# Editing an antibody against an MqsR family toxin

The target was an MqsR family protein, the toxin of a bacterial type II toxin-antitoxin system.

Target sequence: MEKRKPHYGLDALKMLLLHESTRIVTRSGRLGAAMLGYFDDEAMVSRVIRLVPREFYKSMTTYGNSRIWQDVYRTKDGNVGIYVKLQKSLDGKGVIISFKPLDEEVV

The binder was an antibody Fv, numbered here sequentially along each chain.

Starting design: VH: QVQLVQSGAEVKKPGSSVKVSCKASGGTSNIYVISWVRQAPGQGLEWMGGIVPILGITNYAQKFQGRVTITADESTSTAYMELSSLRSEDTAVYYCARHNPIKPKQRSDYWGRGTLVTVSS VL: DIQMTQSPSTLSASVGDRVTITCRASEGNLDYVAWYQQKPGKAPKLLIYKVSNLQSGVPSRFSGSRSGTEFTLTISSLQPDDFATYYCQQERLLLWTFGGGTKVEIK

A model of the two together, with the target as the first chain:
Amino acid sequence: MEKRKPHYGLDALKMLLLHESTRIVTRSGRLGAAMLGYFDDEAMVSRVIRLVPREFYKSMTTYGNSRIWQDVYRTKDGNVGIYVKLQKSLDGKGVIISFKPLDEEVV
Amino acid sequence: QVQLVQSGAEVKKPGSSVKVSCKASGGTSNIYVISWVRQAPGQGLEWMGGIVPILGITNYAQKFQGRVTITADESTSTAYMELSSLRSEDTAVYYCARHNPIKPKQRSDYWGRGTLVTVSS
Amino acid sequence: DIQMTQSPSTLSASVGDRVTITCRASEGNLDYVAWYQQKPGKAPKLLIYKVSNLQSGVPSRFSGSRSGTEFTLTISSLQPDDFATYYCQQERLLLWTFGGGTKVEIK
Repeated sequence: MEKRKPHYGLDALKMLLLHESTRIVTRSGRLGAAMLGYFDDEAMVSRVIRLVPREFYKSMTTYGNSRIWQDVYRTKDGNVGIYVKLQKSLDGKGVIISFKPLDEEVV
Repeated sequence: QVQLVQSGAEVKKPGSSVKVSCKASGGTSNIYVISWVRQAPGQGLEWMGGIVPILGITNYAQKFQGRVTITADESTSTAYMELSSLRSEDTAVYYCARHNPIKPKQRSDYWGRGTLVTVSS
Repeated sequence: DIQMTQSPSTLSASVGDRVTITCRASEGNLDYVAWYQQKPGKAPKLLIYKVSNLQSGVPSRFSGSRSGTEFTLTISSLQPDDFATYYCQQERLLLWTFGGGTKVEIK
């Protein structure tokens, strides 16, 4: 399922991501970030902190679980587009699910 | 390599307010937390509150809620702590502390030298 | 708010002694506990972070550990420079709690 409204408060997600005790970065998030030159959590979080509400793209549920929403943002670092997918975990941590090059063929 | 410079000592009367400044020099990251910690003479350390300047988000210890206001001006790299309705018990050294919450593995922990605030009638 | 109950409040010791200071948290699952050293007229100095990680430049005679909600700072062989007041501290993004402190005095 998809919707055109954020499921999570962006500032609430940012606060959770700022501290290691409340941050999760998935393996796929780390691999995608490395392709963009973001080699550690500080680099990734520093970019995520700069997200603004107008960069929100969509919210979507996971395959096979319609109760878990993931908020997608599309942003830029210079000329390079970045696809960022964020969520809260069941125990209330902030999660970077995806952090990867924005696919230009998907307009 | 960050240095924190605090405003000078102050003498205040009960019922007044004090505003202490904490200016950072050096440092290139805009992701940090500023905390304010006080220490009354012969007493322990007491966290008052903190701010994440890039988000403008604050939190205060319950004891100080309603009396303390913490602000930051990123254009001058300066944080402020204002404590109102001063009492003699508020006589203390007030420290600012700065840290990066993202890199706890190599924690950068910077402290000001403290600001003595004396509250006397 | 989280409480950190530190003991003892004062400790007399001789150079060469093994010194143990404890801190009990009012909540479980605290992974971000630090230890600070403070000398008169000086700001606190970080010794240990994340329970057991030694800060750069801190002598190896200092160590930190935990058992459940109890956290321990150990000085394996007390030196003249170690006579000071010690504080435990729990950390969340915008919530710090200090223990009451332990003054280590010369016997």

The site was largely helical. Target Met15, Leu18, Val45 and Ile49 offered hydrophobic surface and Glu42 a negative charge, while a loop carried the polar His19, Glu20 and Ser21. All structures and binding effects here were computed, not measured.

## Step 1: Heavy Ile57→Lys, Asn100→Lys and Pro104→His

Before these edits, heavy Ile57 touched target Met15, heavy Asn100 hydrogen-bonded to target Glu42, and heavy Pro104 rested against target Glu20. It would seem that the trio left predicted affinity lower, so the starting design stayed.

Lys57 reached target Asp11 as well as Met15, and His104 still met target Glu20, but Lys100 found no lasting partner. The lost hydrogen bond may have contributed, though no edit could be blamed individually.

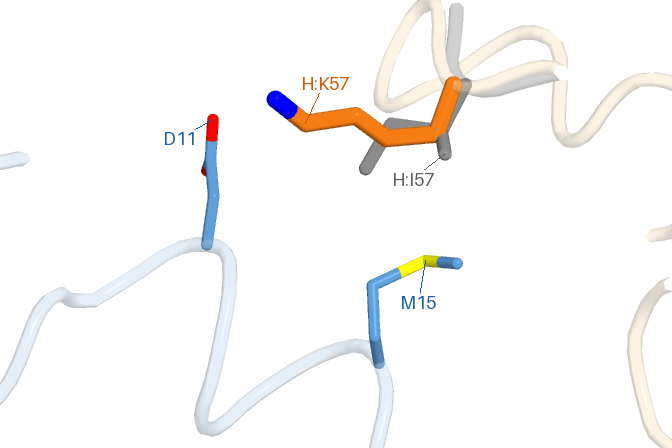
Heavy Ile57→Lys, with the old side chain in gray, the new one in orange, and target Asp11 and Met15 in blue. Here and below, any dashes link polar atoms that lie close in one sampled model; a bond that most other predictions lack is treated as absent in the text.

## Step 2: Light Asn29→Asp

Light Asn29 sat in CDR-L1 without engaging the target. The aspartate variant's predicted affinity was about the same, and the edit was not kept.

Asp29 also stayed clear of the target, probably explaining why its charge mattered little.

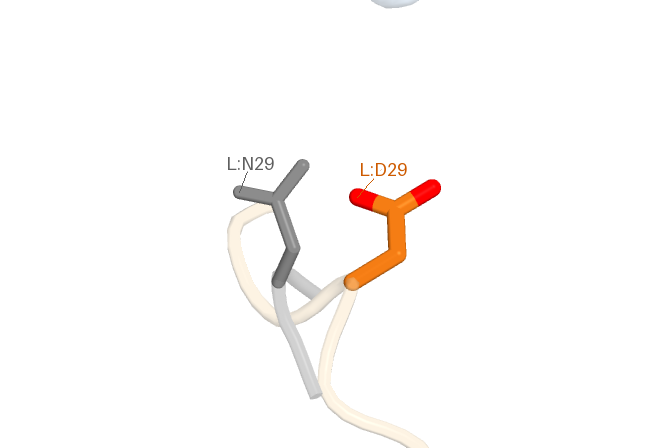
Light Asn29→Asp, with no target residue near enough to draw.

## Step 3: Heavy Ile102→Leu and Asp109→Glu

In CDR-H3, Ile102 lay against target Leu18, Asp41, Glu42 and Val45 and made a backbone hydrogen bond to target Arg23. Heavy Asp109 had no partner across the interface. Under the two edits, predicted affinity moved upward, and both were carried forward.

Leu102 retained only target Leu18, Glu42 and Val45, and Glu109 remained unengaged. Hydrogen bonds from heavy Asn100 and light Glu91 also disappeared. Leucine branches farther from the backbone and may have fitted better, but the contacts did not explain the gain, and neither edit was tested alone.

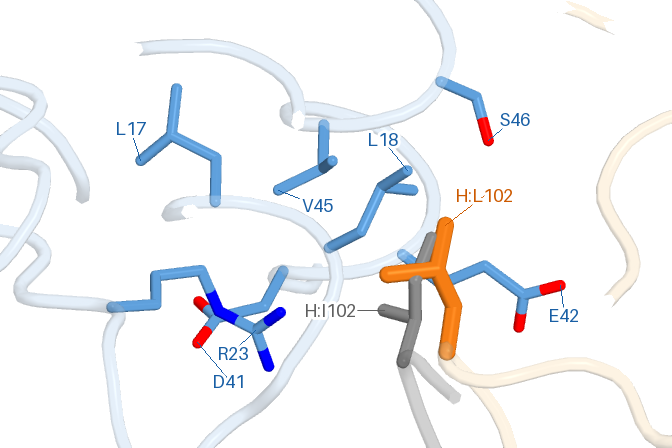
Heavy Ile102→Leu among target residues including Leu18, Arg23, Glu42 and Val45.

## Step 4: Heavy Pro101→Leu

Heavy Pro101 leaned on target Leu18. The effect of leucine on modelled binding was strongly detrimental, and proline stayed.

Leu101 still touched that residue, but nearby heavy Lys103 lost its salt bridge to target Glu42. Proline's rigid ring may have held CDR-H3 in a shape that brought those charges together.

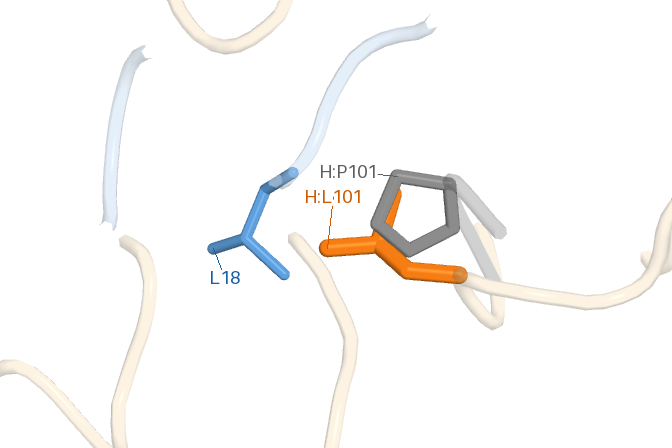
Heavy Pro101→Leu beside target Leu18.

## Step 5: Heavy Leu55→Met and Leu102→Gly, light Glu91→Tyr

Heavy Leu55 contacted target Lys14 and Met15, heavy Leu102 covered target Leu18, Glu42 and Val45, and light Glu91 grazed target His19. With all three replaced, predicted binding was far down against the best design so far, and the set was dropped.

The variant could not be placed reliably on the target, so its contacts were unknown. Glycine removes a hydrophobic side chain and loosens the backbone, a plausible cause, but the other edits may have shared the blame.

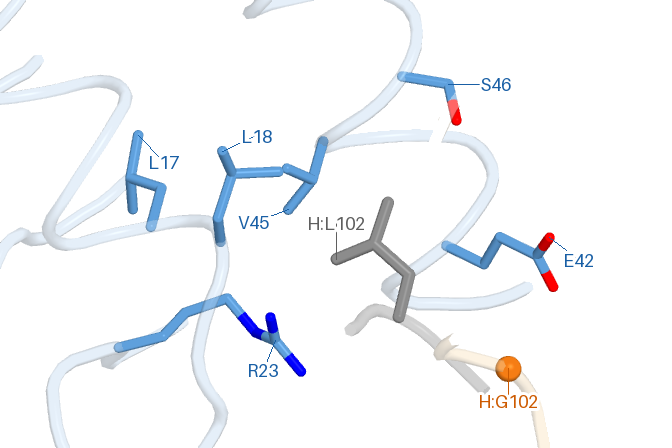
Heavy Leu102→Gly laid onto the earlier design's pose, near target Leu18, Glu42 and Val45.

## Step 6: Light Tyr32→Leu

Light Tyr32, in CDR-L1, spanned target His19, Glu20 and Ser21 and hydrogen-bonded to that glutamate. Leucine seemed to leave computed affinity lower, so tyrosine stayed.

Leu32 touched the same residues without the hydrogen bond. A branched side chain probably covered this loop less well than a flat ring.

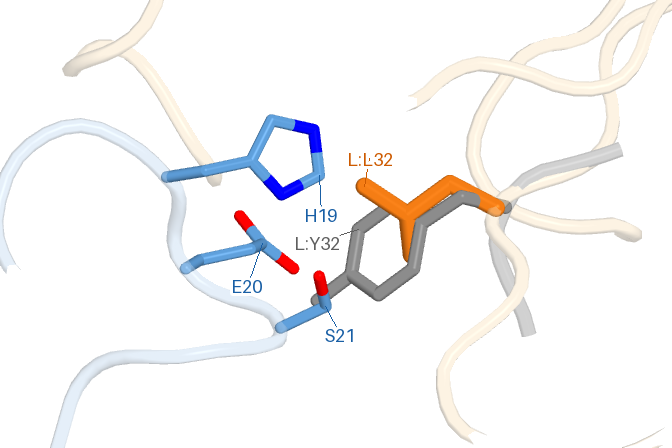
Light Tyr32→Leu with target His19, Glu20 and Ser21.

## Step 7: Light Tyr32→Val

The same tyrosine, lying across the target loop, next became valine. This variant's predicted affinity was lower than that of the best design so far, and it was set aside.

Val32 met target His19 and Glu20 but lost both the hydrogen bond and the contact with Ser21, suggesting that it was too small to span the loop.

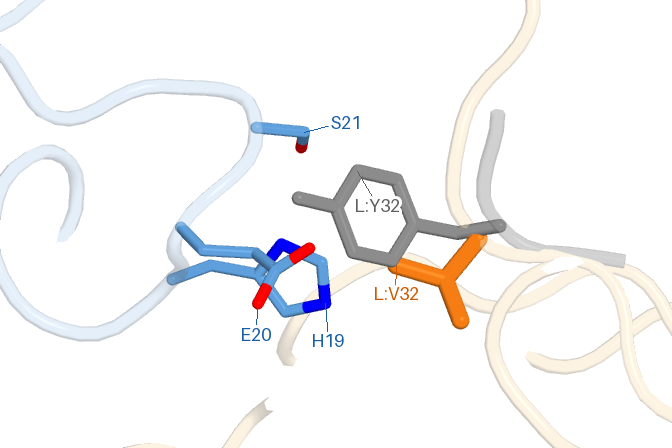
Light Tyr32→Val with target His19, Glu20 and Ser21.

## Step 8: Heavy Pro104→Thr

Heavy Pro104 had lost its contact with target Glu20 in step 3. With threonine there, modelled affinity moved upward, and the edit was kept.

Thr104 restored that contact. A small polar side chain on a freer backbone may have settled more easily against the glutamate.

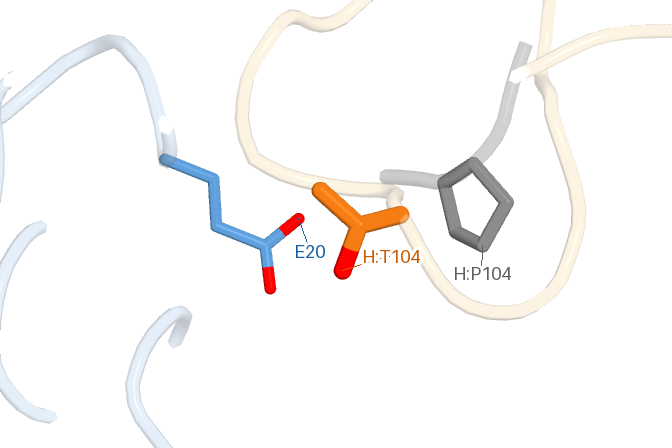
Heavy Pro104→Thr beside target Glu20.

## Step 9: Light Arg92→Gln

Light Arg92, in CDR-L3, only brushed target His19. The effect of glutamine on predicted binding was favorable, and it joined the design.

Gln92 brushed the histidine just as lightly, so the contacts offered no explanation. Removing a bulky positive charge at the rim may have helped.

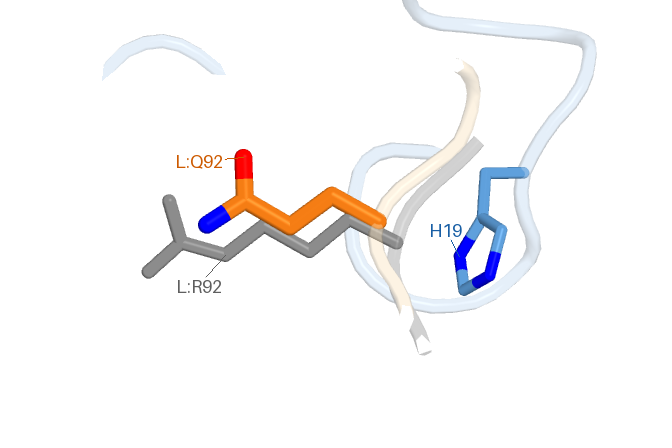
Light Arg92→Gln near target His19.

## Step 10: Heavy Ile31→Tyr

Heavy Ile31, in CDR-H1, sat against target Ser46 and Ile49. With tyrosine in its place, predicted binding was sharply down, and isoleucine stayed.

Tyr31 kept both contacts and even added hydrogen bonds to target Arg50 and the backbone of Ser46, leaving the loss unexplained. Perhaps accommodating the large ring cost more than those bonds returned.

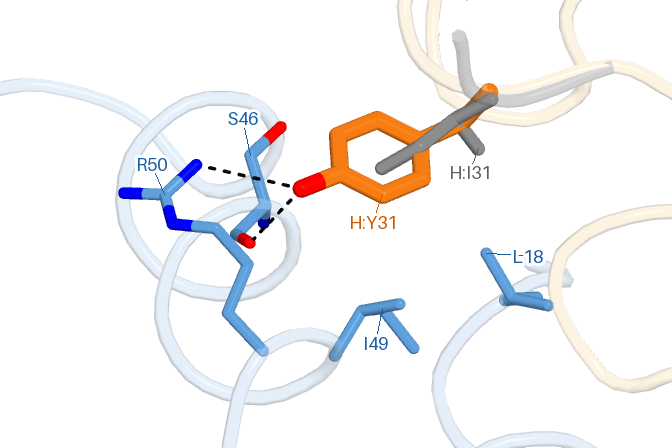
Heavy Ile31→Tyr with target Leu18, Ser46, Ile49 and Arg50.

## Step 11: Light Glu91→Asn

In the best design so far, light Glu91 once again hydrogen-bonded to target His19. Asparagine appeared to leave predicted affinity lower and was not kept.

Asn91 made only glancing contact with the histidine. Shorter and uncharged, it probably could not sustain the bond.

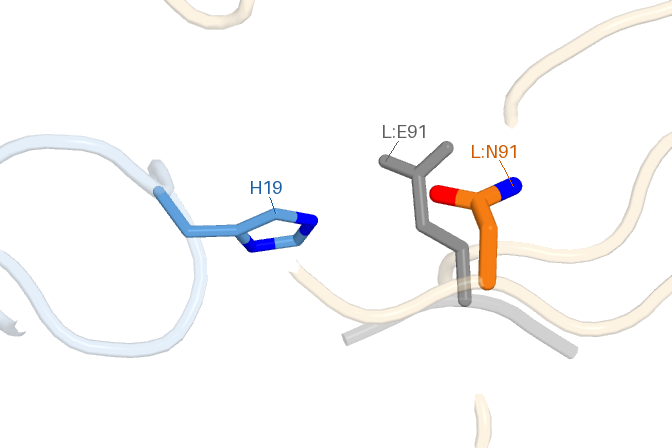
Light Glu91→Asn beside target His19.

## Step 12: Heavy Ile31→Ala

Heavy Ile31, still against target Ser46 and Ile49, was trimmed to alanine. The variant's computed affinity was seemingly about the same, and isoleucine was retained.

Ala31 merely skimmed target Leu18 and Ile49, suggesting that close packing here contributed little.

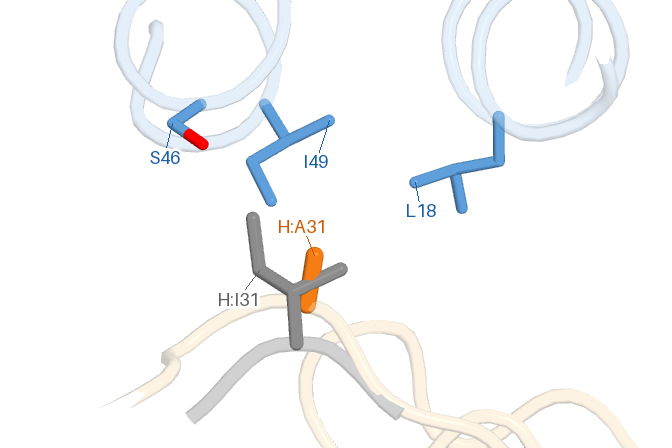
Heavy Ile31→Ala with target Leu18, Ser46 and Ile49.

## Step 13: Heavy Leu102→Phe

Heavy Leu102 nestled among target Leu18, Glu42 and Val45. Under the edit to phenylalanine, predicted affinity moved steeply downward, so leucine stayed.

Phe102 kept those partners and reached target Arg23. Around target Glu42, heavy Asn100 regained its hydrogen bond while heavy Lys103 lost its packing. The ring was probably too bulky to fit without disturbing CDR-H3.

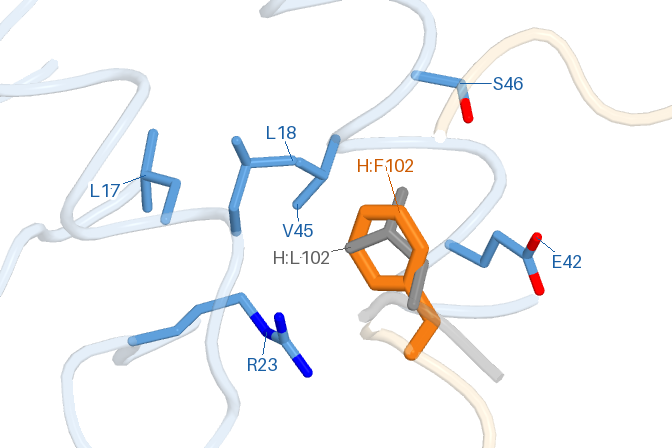
Heavy Leu102→Phe among target residues including Leu18, Arg23, Glu42 and Val45.

## Step 14: Heavy Leu102→Ile and Thr104→Pro, light Gln92→Arg

These edits restored three starting residues. Heavy Leu102 had been touching target Leu18, Glu42 and Val45, heavy Thr104 met target Glu20, and light Gln92 grazed target His19. The effect on modelled binding was strongly detrimental, and the reversal was discarded.

The restored residues touched the same partners, although light Leu93 lost target His19. The result agreed with the earlier gains and suggested that fit mattered beyond which residues touched.

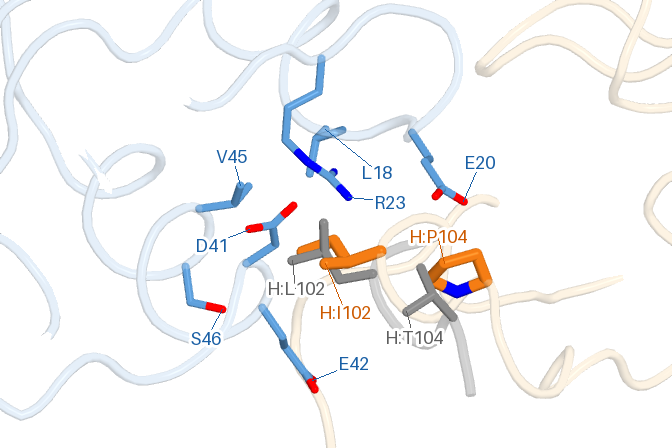
Heavy Leu102→Ile and Thr104→Pro with target residues including Leu18, Glu20, Glu42 and Val45.

## Step 15: Heavy His99→Tyr, light Asn29→Asp and Tyr32→Phe

Heavy His99 and light Asn29 had no lasting hold on the target, whereas light Tyr32 covered its loop and hydrogen-bonded to target Glu20. With these edits, predicted binding was up, and all three were carried forward.

Tyr99 lightly touched target His19, and Asp29 remained unengaged. Phe32 still spanned target His19, Glu20 and Ser21, so the hydrogen bond seemed dispensable in this combination. Asp29 had been neutral in step 2, pointing toward the aromatic edits without separating them.

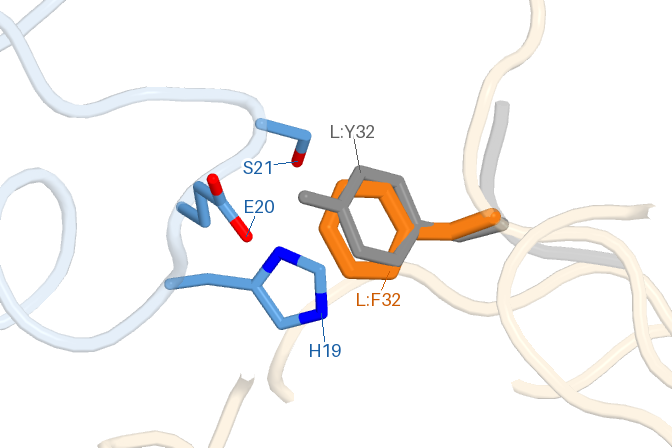
Light Tyr32→Phe with target His19, Glu20 and Ser21.

## Step 16: Light Phe32→Leu

Light Phe32, lying over target His19, Glu20 and Ser21, became leucine. It would seem that this left predicted affinity lower, and phenylalanine stayed.

Leu32 lost target Ser21, and light Leu93 lost target Leu18. With no hydroxyl at stake this time, the likely cause was the missing ring.

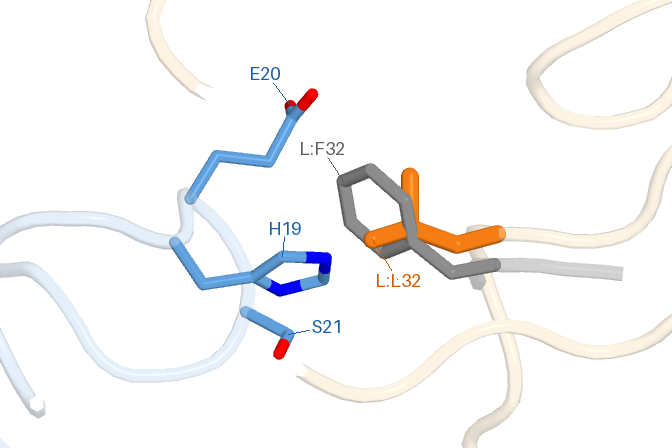
Light Phe32→Leu with target His19, Glu20 and Ser21.

## What this target wants from a binder

The best design overall came from step 15 and was predicted to bind far better than the start, with a confidently modelled interface. It carried heavy His99→Tyr, Ile102→Leu, Pro104→Thr and Asp109→Glu, plus light Asn29→Asp, Tyr32→Phe and Arg92→Gln.

Final design: VH: QVQLVQSGAEVKKPGSSVKVSCKASGGTSNIYVISWVRQAPGQGLEWMGGIVPILGITNYAQKFQGRVTITADESTSTAYMELSSLRSEDTAVYYCARYNPLKTKQRSEYWGRGTLVTVSS VL: DIQMTQSPSTLSASVGDRVTITCRASEGDLDFVAWYQQKPGKAPKLLIYKVSNLQSGVPSRFSGSRSGTEFTLTISSLQPDDFATYYCQQEQLLLWTFGGGTKVEIK

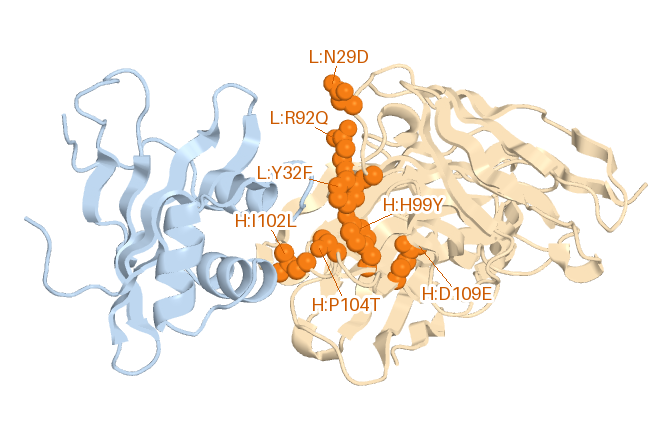
The final complex, with the target in pale blue, the binder in pale orange, and side chains that differ from the start as orange spheres.

On the helices, the predictions favored moderately sized hydrophobic side chains: heavy Pro101 and Leu102 over target Leu18, with Leu102 also reaching target Val45. Heavy Ile54, Leu55 and Ile57 and light Leu93 extended that cover, and heavy Lys103 paired with target Glu42.

At the target loop, they favored an aromatic ring at light 32, glutamate at light 91 for target His19, threonine at heavy 104 beside target Glu20, and glutamine over arginine at light 92. Light Lys50, never edited, supplied a salt bridge to target Glu20.

They disfavored large rings at heavy 31 and 102, leucine in place of heavy Pro101, aliphatic side chains at light 32, and the shorter, neutral asparagine at light 91. Extra contacts alone were a poor guide to predicted affinity.